The target is acylphosphatase: MVILTLINYTRVHIFVSGKVQGVYYRQNTAQKAEELGIVGWVRNLSDGRVESVMEGLDVNIDKMLSWCKFGPKDALVTDIKIMNEEYKKEFSTFDIVKTL

The starting binder is a nanobody, numbered sequentially along its chain: EVQLLESGGGLVQPGGSLRLSCAASGFTFSYYFMSWVRQAPGKGPEWVSGIGIFRGRTYYARSVKGRFTISRDNSKNTLYLQMNSLRAEDTAVYYCARDSPSFGGGGGGGYYDYRGQGTLVTVSS

Modelled complex:
């Protein structure tokens, strides 16, 4: 059942390394997340990485992670650390949050 | 140039098995969600199965779940579909498809930006 694969939800916590700050990575992440029905947040880190927590349907999270490997036009992603977490239904929107 | 080349189709009796392969080139295969899509004679395209980039997650249409197994070997740039317990309704041209990372849309099944020429699977007595 195609719809049943859409019912399963996943939570991931990721850290994106490379030329990923100052290239609109967060803004494009938020836009793509909204297109895929993904909720959570994205932020810059003071060490130069981008951090995000995302919740959504399994298949859409998987597609989101594929997008994150490319990022926007001017980004150069050199590594993504991906941690699977227990789904909590913690969020209702996808937000860009303050740099830590 | 992106290329996707399917193989492994053929004529098989009901209850039989086939293994399809798709050789990919011209792009970083391991970065893409990949799918199998089929088109039966006189019908529109039907998404069959997909495989993601994270933890080997696999996805199946209800009509094939439990009978088909999608897999990928990133070291060989190859996508596979093991088809077991084949039925007459599985008769179709099967296409390997690369999902578009730039186009999402809500819900499950993705939109692909490239597909191969297809390989014909015929299930008949």
């Amino acid at each position: 059942m195609v719809i049943l694969t859409l019912i399963n939800y996943t939570r991931v916590h990721i850290f994106v390394s490379g030329k990923v700050q100052g290239v609109y990575y967060r803004q494009n992440t938020a836009q793509k997340a909204e297109e895929l029905g993904i909720v959570g947040w994205v932020r810059n880190l003071s060490d130069g990485r981008v951090e995000s927590v995302m919740e959504g349907l399994d298949v859409n999270i998987d597609k989101m992670l594929s997008w994150c490997k490319f990022g926007p036009k001017d980004a150069l992603v050199t590594d993504i650390k991906i941690m699977n977490e227990e789904y909590k239904k913690e969020f209702s929107t996808f937000d860009i949050v303050k740099t830590l | 140039e992106v290329q996707l080349l399917e193989s492994g189709g053929g004529l098989v009796q009901p209850g039989g098995s086939l293994r399809l392969s798709c050789a990919a080139s011209g792009f970083t295969f391991s970065y893409y969600f990949m799918s199998w899509v089929r088109q039966a004679p006189g019908k529109g395209p039907e998404w069959v199965s997909g495989i993601g980039i994270f933890r080997g997650r696999t996805y199946y249409a209800r009509s094939v779940k439990g009978r088909f197994t999608i897999s990928r070997d990133n070291s060989k740039n190859t996508l596979y579909l093991q088809m077991n317990s084949l039925r007459a309704e599985d008769t179709a041209v099967y296409y390997c498809a690369r999902d578009s990372p730039s186009f999402g849309g809500g819900g499950g099944g993705g939109y692909y930006d490239y597909r191969g020429q297809g390989t014909l699977v015929t299930v008949s007595s």

All structures and binding effects described here are computed predictions, not measurements.

The first variant combines Y31F, S102Y and G109E. Binder Y31, in CDR1, lies against target K69 and F70, while S102 and G109, in CDR3, only graze target K32 and K63, respectively. Owing to these edits, the complex is predicted to strengthen greatly, and the variant becomes the parent. F31 keeps the old contacts and E109 stays marginal. Y102 packs against target W67 and forms hydrogen bonds, through its backbone to target K32 and also with the backbone of target G71. These additions may explain the gain, but no edit is tested alone.

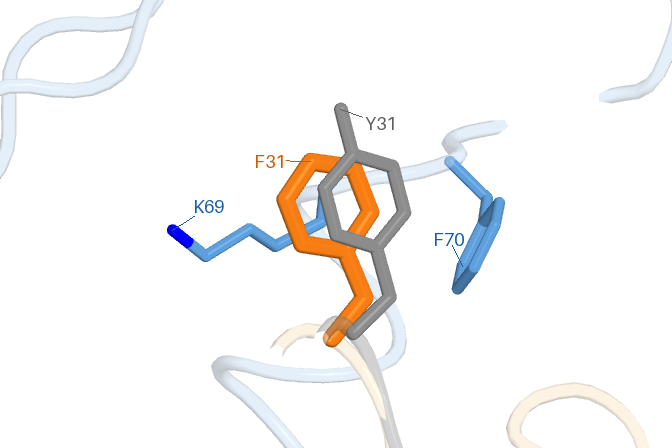
Y31F beside target K69 and F70, with the old side chain gray, the new one orange and target residues blue. Only one of the repeated predictions is pictured each time, with dashes for its possible hydrogen bonds; the discussion ignores those that don't recur across predictions.

The next variant carries G52A, R55A and G106S. Binder R55 packs against and hydrogen-bonds to target N84; G52 brushes target D62, and G106 brushes target E35, L36, N60 and K63. Here is the call for this set: predicted binding is sharply down. No reliable pose emerges, so the loss of the arginine cannot be separated from possible crowding at either glycine site.

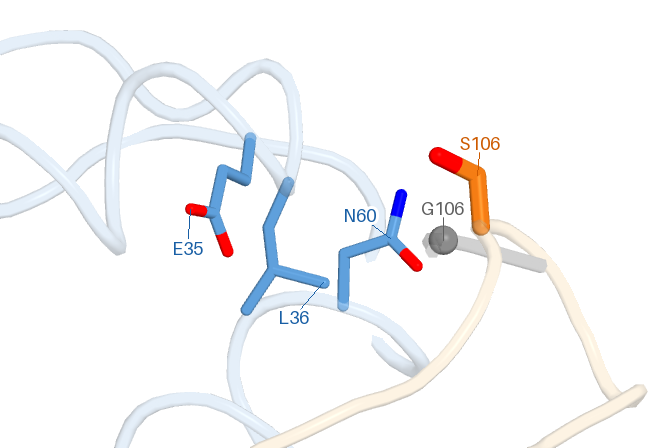
G106S with target E35, L36 and N60.

Y59L replaces a CDR2 tyrosine that rests on target D58 and V59 and hydrogen-bonds to D62 and the D58 backbone. Provided Y59L is present, the binder's hold is expected to loosen greatly. The binder can no longer be placed with confidence, plausibly because leucine has neither the ring's reach nor its hydroxyl.

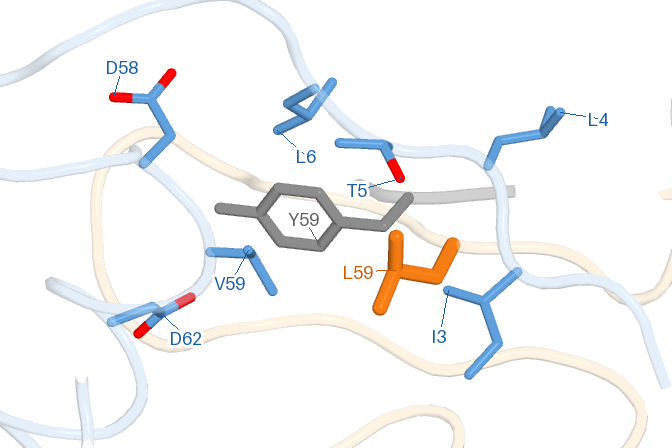
Y59L with target residues including D58, V59 and D62.

F54A, R55I and G105E come together. Binder F54 sits among target V12, L65, I82 and N84, R55 also meets N84, and G105 skims target L36 and K63. Owing to these edits, the modelled complex weakens greatly and has no dependable pose. Removing a ring from a largely hydrophobic patch is a likely cost, although the other edits may contribute.

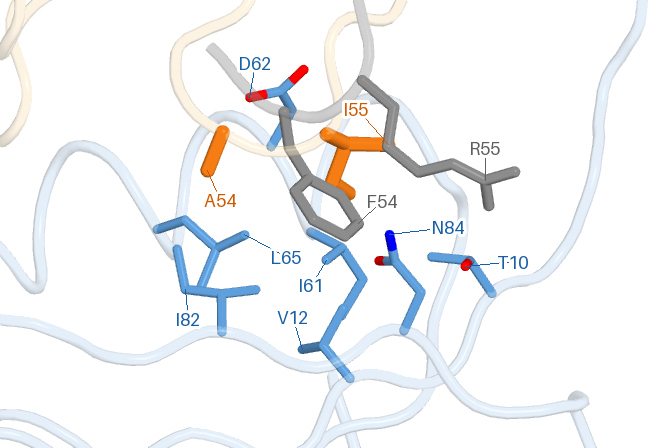
F54A and R55I with target residues including V12, L65, I82 and N84.

E109L changes a binder glutamate that makes only glancing contact with target K63. Here is the call for E109L: computed binding is far down. Leucine reaches target I3, but the backbone hydrogen bonds from binder Y102 to target K32 and from binder G107 to target N60 and K63 disappear. The new hydrophobic contact may draw CDR3 out of position.

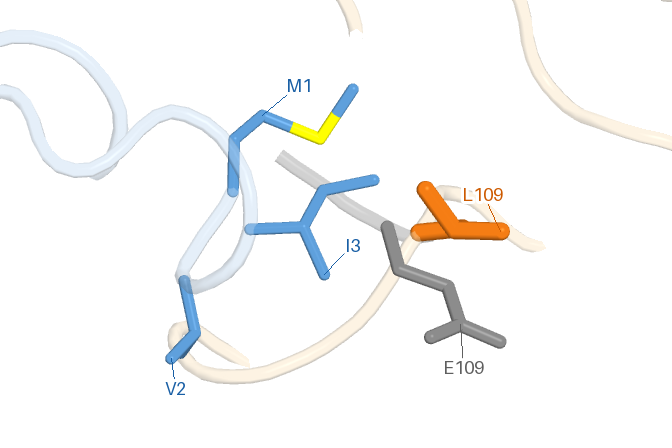
E109L with target M1, V2 and I3.

F54I exchanges the binder ring that lies against target V12, L65, I82 and N84 for a branched aliphatic side chain. With F54I present, the predicted hold loosens greatly, and no convincing pose is found. Hydrophobicity alone seems insufficient here, since the shorter isoleucine probably cannot span the patch.

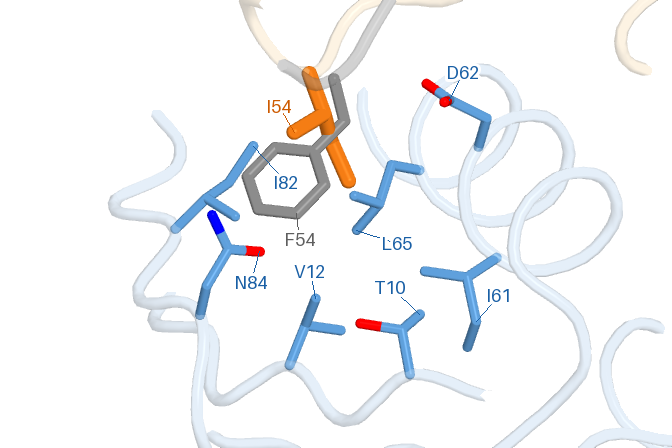
F54I with target residues including V12, L65, I82 and N84.

G107D alters the binder glycine whose backbone hydrogen-bonds to target N60 and K63. Owing to G107D, the complex is predicted to weaken. Aspartate merely grazes target T5, and new backbone bonds from binder G106 to target E35 and N60 do not make up the loss. Glycine may permit a loop shape that aspartate disfavors.

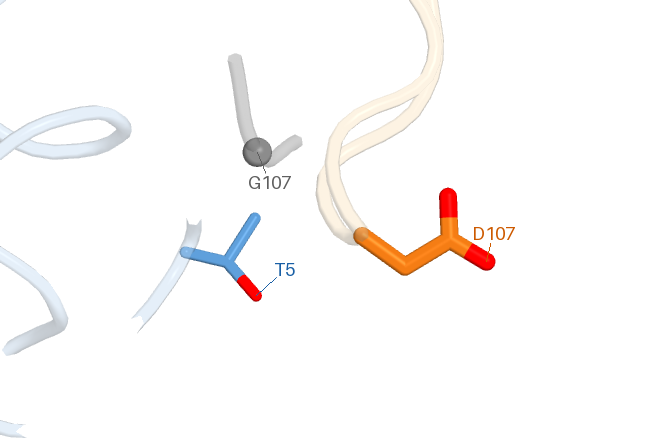
G107D near target T5, with the old binder laid onto the new pose.

F31D puts a carboxylate where the binder's ring meets target K69 and F70. Here is the call for F31D: predicted binding is down. D31 forms a salt bridge with K69, and binder R55 gains bridges to target D58 and D62. However, binder I53 loses target L65, and F54 loses target V12 and its backbone bond to D62. The added charge pairs apparently do not repay the lost packing.

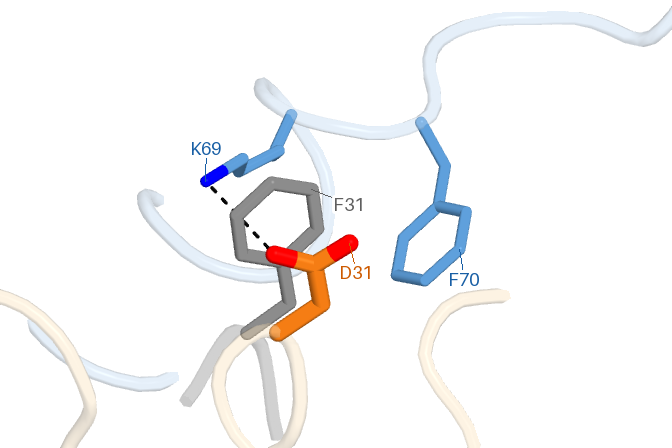
F31D with target K69 and F70.

Another variant joins Y32F, P101G and G105F. Binder Y32 touches target F70, P101 packs against target W67 and F70, and G105 lightly contacts target L36 and K63. Provided these edits are present, the hold is expected to loosen. The pose shifts: F32 keeps F70, but G101 bonds through its backbone to target K63, and F105 meets target I7 and L57. Binder Y102 and G107 lose their backbone bonds. Either the loss of proline's rigidity or the new ring at 105 could redirect the loop.

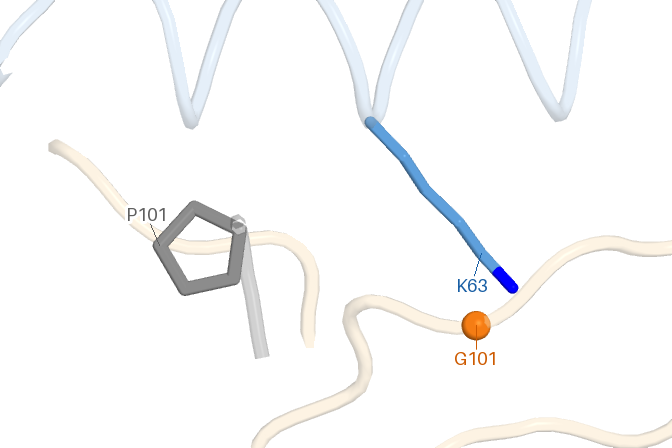
P101G near target K63, with the old binder laid onto the new pose.

G52N, Y59R and D99N are made together. Binder G52 and D99 scarcely reach target D62 and K63, respectively, whereas Y59 engages target D58, V59 and D62. Here is the call for the combination: modelled binding is steeply down, with no trustworthy pose. Losing the tyrosine is a plausible cause, given Y59L, but its share is not isolated.

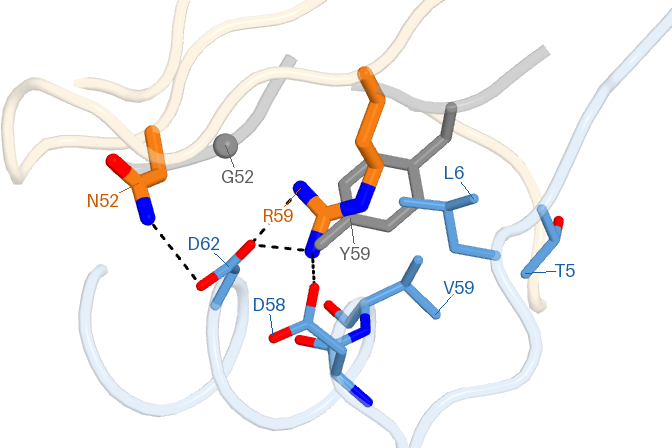
Y59R and G52N with target residues including D58, V59 and D62.

G108F adds a ring at a CDR3 position that only brushes target V59 and K63. With G108F present, the binder's hold is predicted to tighten, and the edit joins the parent. F108 packs against target V59, probably covering nonpolar surface that glycine cannot.

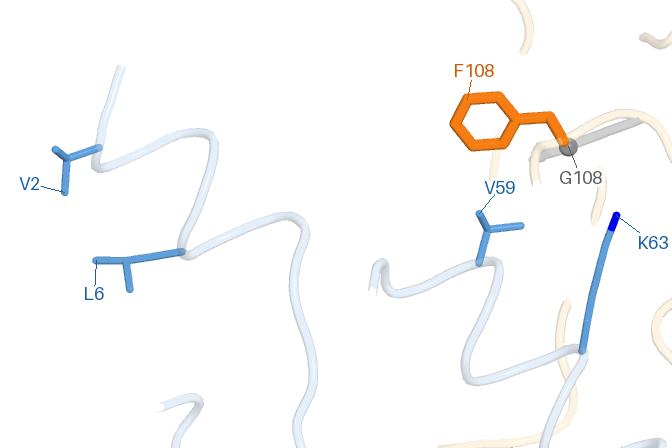
G108F with target V2, L6, V59 and K63.

P101M replaces the binder proline that rests on target S66, W67 and F70 and bonds through its backbone to K32. Owing to P101M, the computed complex weakens greatly. Methionine keeps those contacts and binder D99 gains a salt bridge to target K63, yet binder Y102 loses its backbone bond to K32. Proline's constrained backbone may help to position its neighbor.

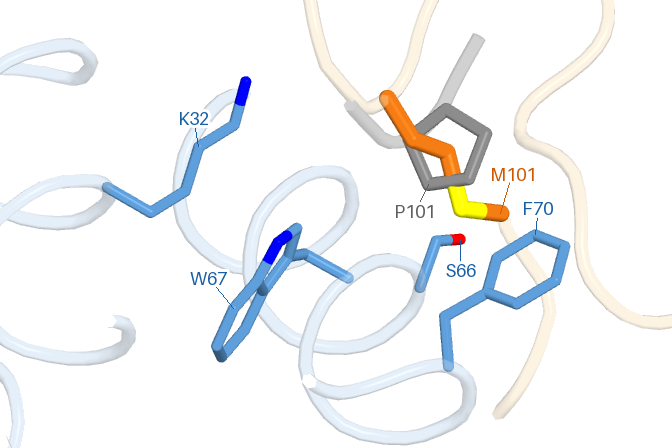
P101M with target K32, S66, W67 and F70.

F54I is now made in the parent carrying F108, where binder F54 still contacts target V12, L65, I82 and N84. Here is the call for F54I: predicted binding is down. Isoleucine touches target D62 and L65 but misses the strand residues V12, I82 and N84, which supports the idea that this position needs reach.

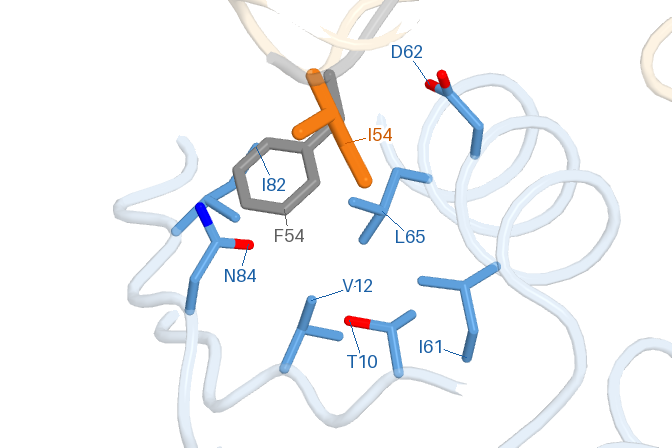
F54I with target residues including V12, D62, L65 and I82.

F31E places glutamate where the binder's phenylalanine lies against target K69 and F70. Provided F31E is present, the hold is expected to loosen greatly. E31 keeps these contacts and adds a salt bridge to K69, but binder I53 loses its backbone bond to target D62 and its packing against L65 and K69. The acid may unsettle the adjoining CDR2.

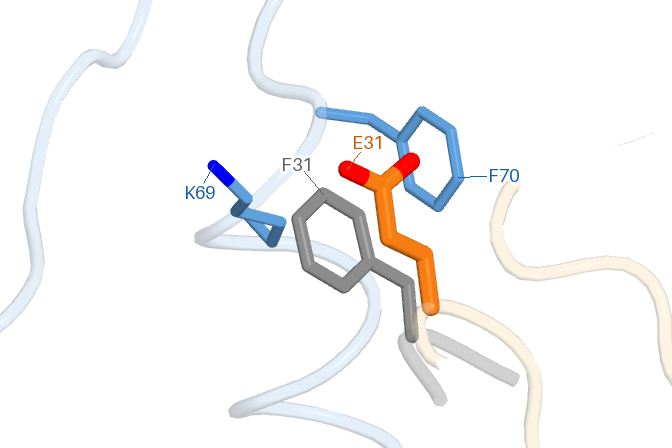
F31E with target K69 and F70.

G110Y enlarges a binder residue that just skims target K63. Owing to G110Y, the modelled complex weakens greatly. Tyrosine gains no real contact, while binder F33 parts from target K63 and binder P101 from target W67. The extra bulk probably disturbs the surrounding loops.

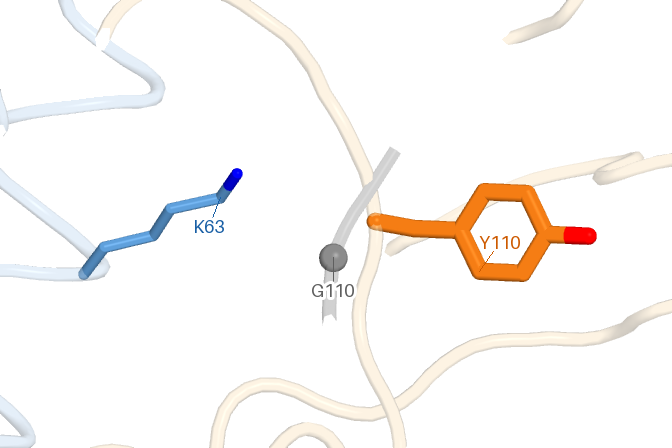
G110Y with target K63.

F31D is also made in the parent carrying F108, again replacing the ring against target K69 and F70. Here is the call for F31D: computed binding is far down. D31 keeps both contacts and its backbone bond to target S66, and adds a salt bridge to K69. The contacts do not explain this loss.

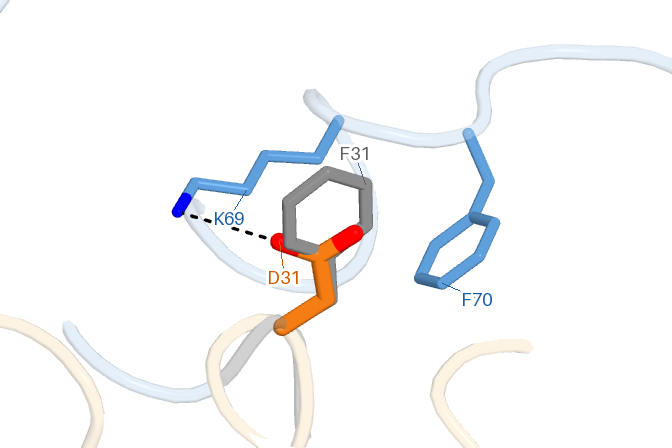
F31D beside target K69 and F70.

The best design carries Y31F, S102Y, G108F and G109E and is predicted to bind far better than the start: EVQLLESGGGLVQPGGSLRLSCAASGFTFSFYFMSWVRQAPGKGPEWVSGIGIFRGRTYYARSVKGRFTISRDNSKNTLYLQMNSLRAEDTAVYYCARDSPYFGGGGFEGYYDYRGQGTLVTVSS

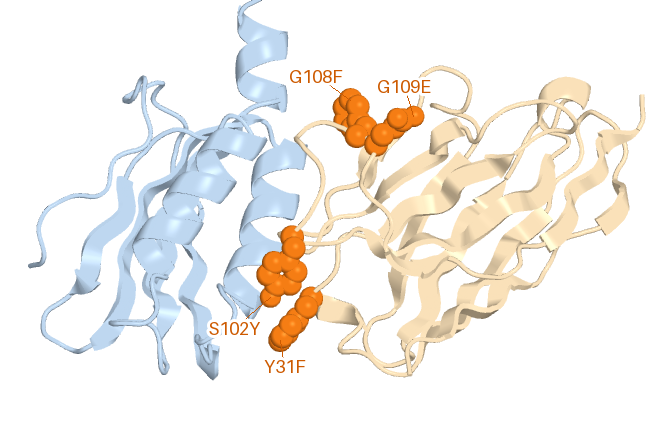
The whole final complex, with the target pale blue, the binder pale orange and the side chains that differ from the start as orange spheres.

The predictions favor a binder that covers the target's helix from D58 to F70 with aromatic side chains and backbone hydrogen bonds. In CDR1, they favor F31 against target K69 and F70, supported by binder Y32 and F33. In CDR2, they favor the long ring of F54 across target V12, L65 and I82, and the ring and hydroxyl of Y59 at target D58, V59 and D62. In CDR3, they favor rigid P101, glycine at 107 and 110, F108 against target V59, glutamate over leucine at 109, and probably Y102 against target W67. They argue against aliphatic replacements at binder positions 54 and 59, acids at 31 even when a salt bridge forms, and CDR3 edits that cost the loop its backbone bonds to target K32, N60 and K63.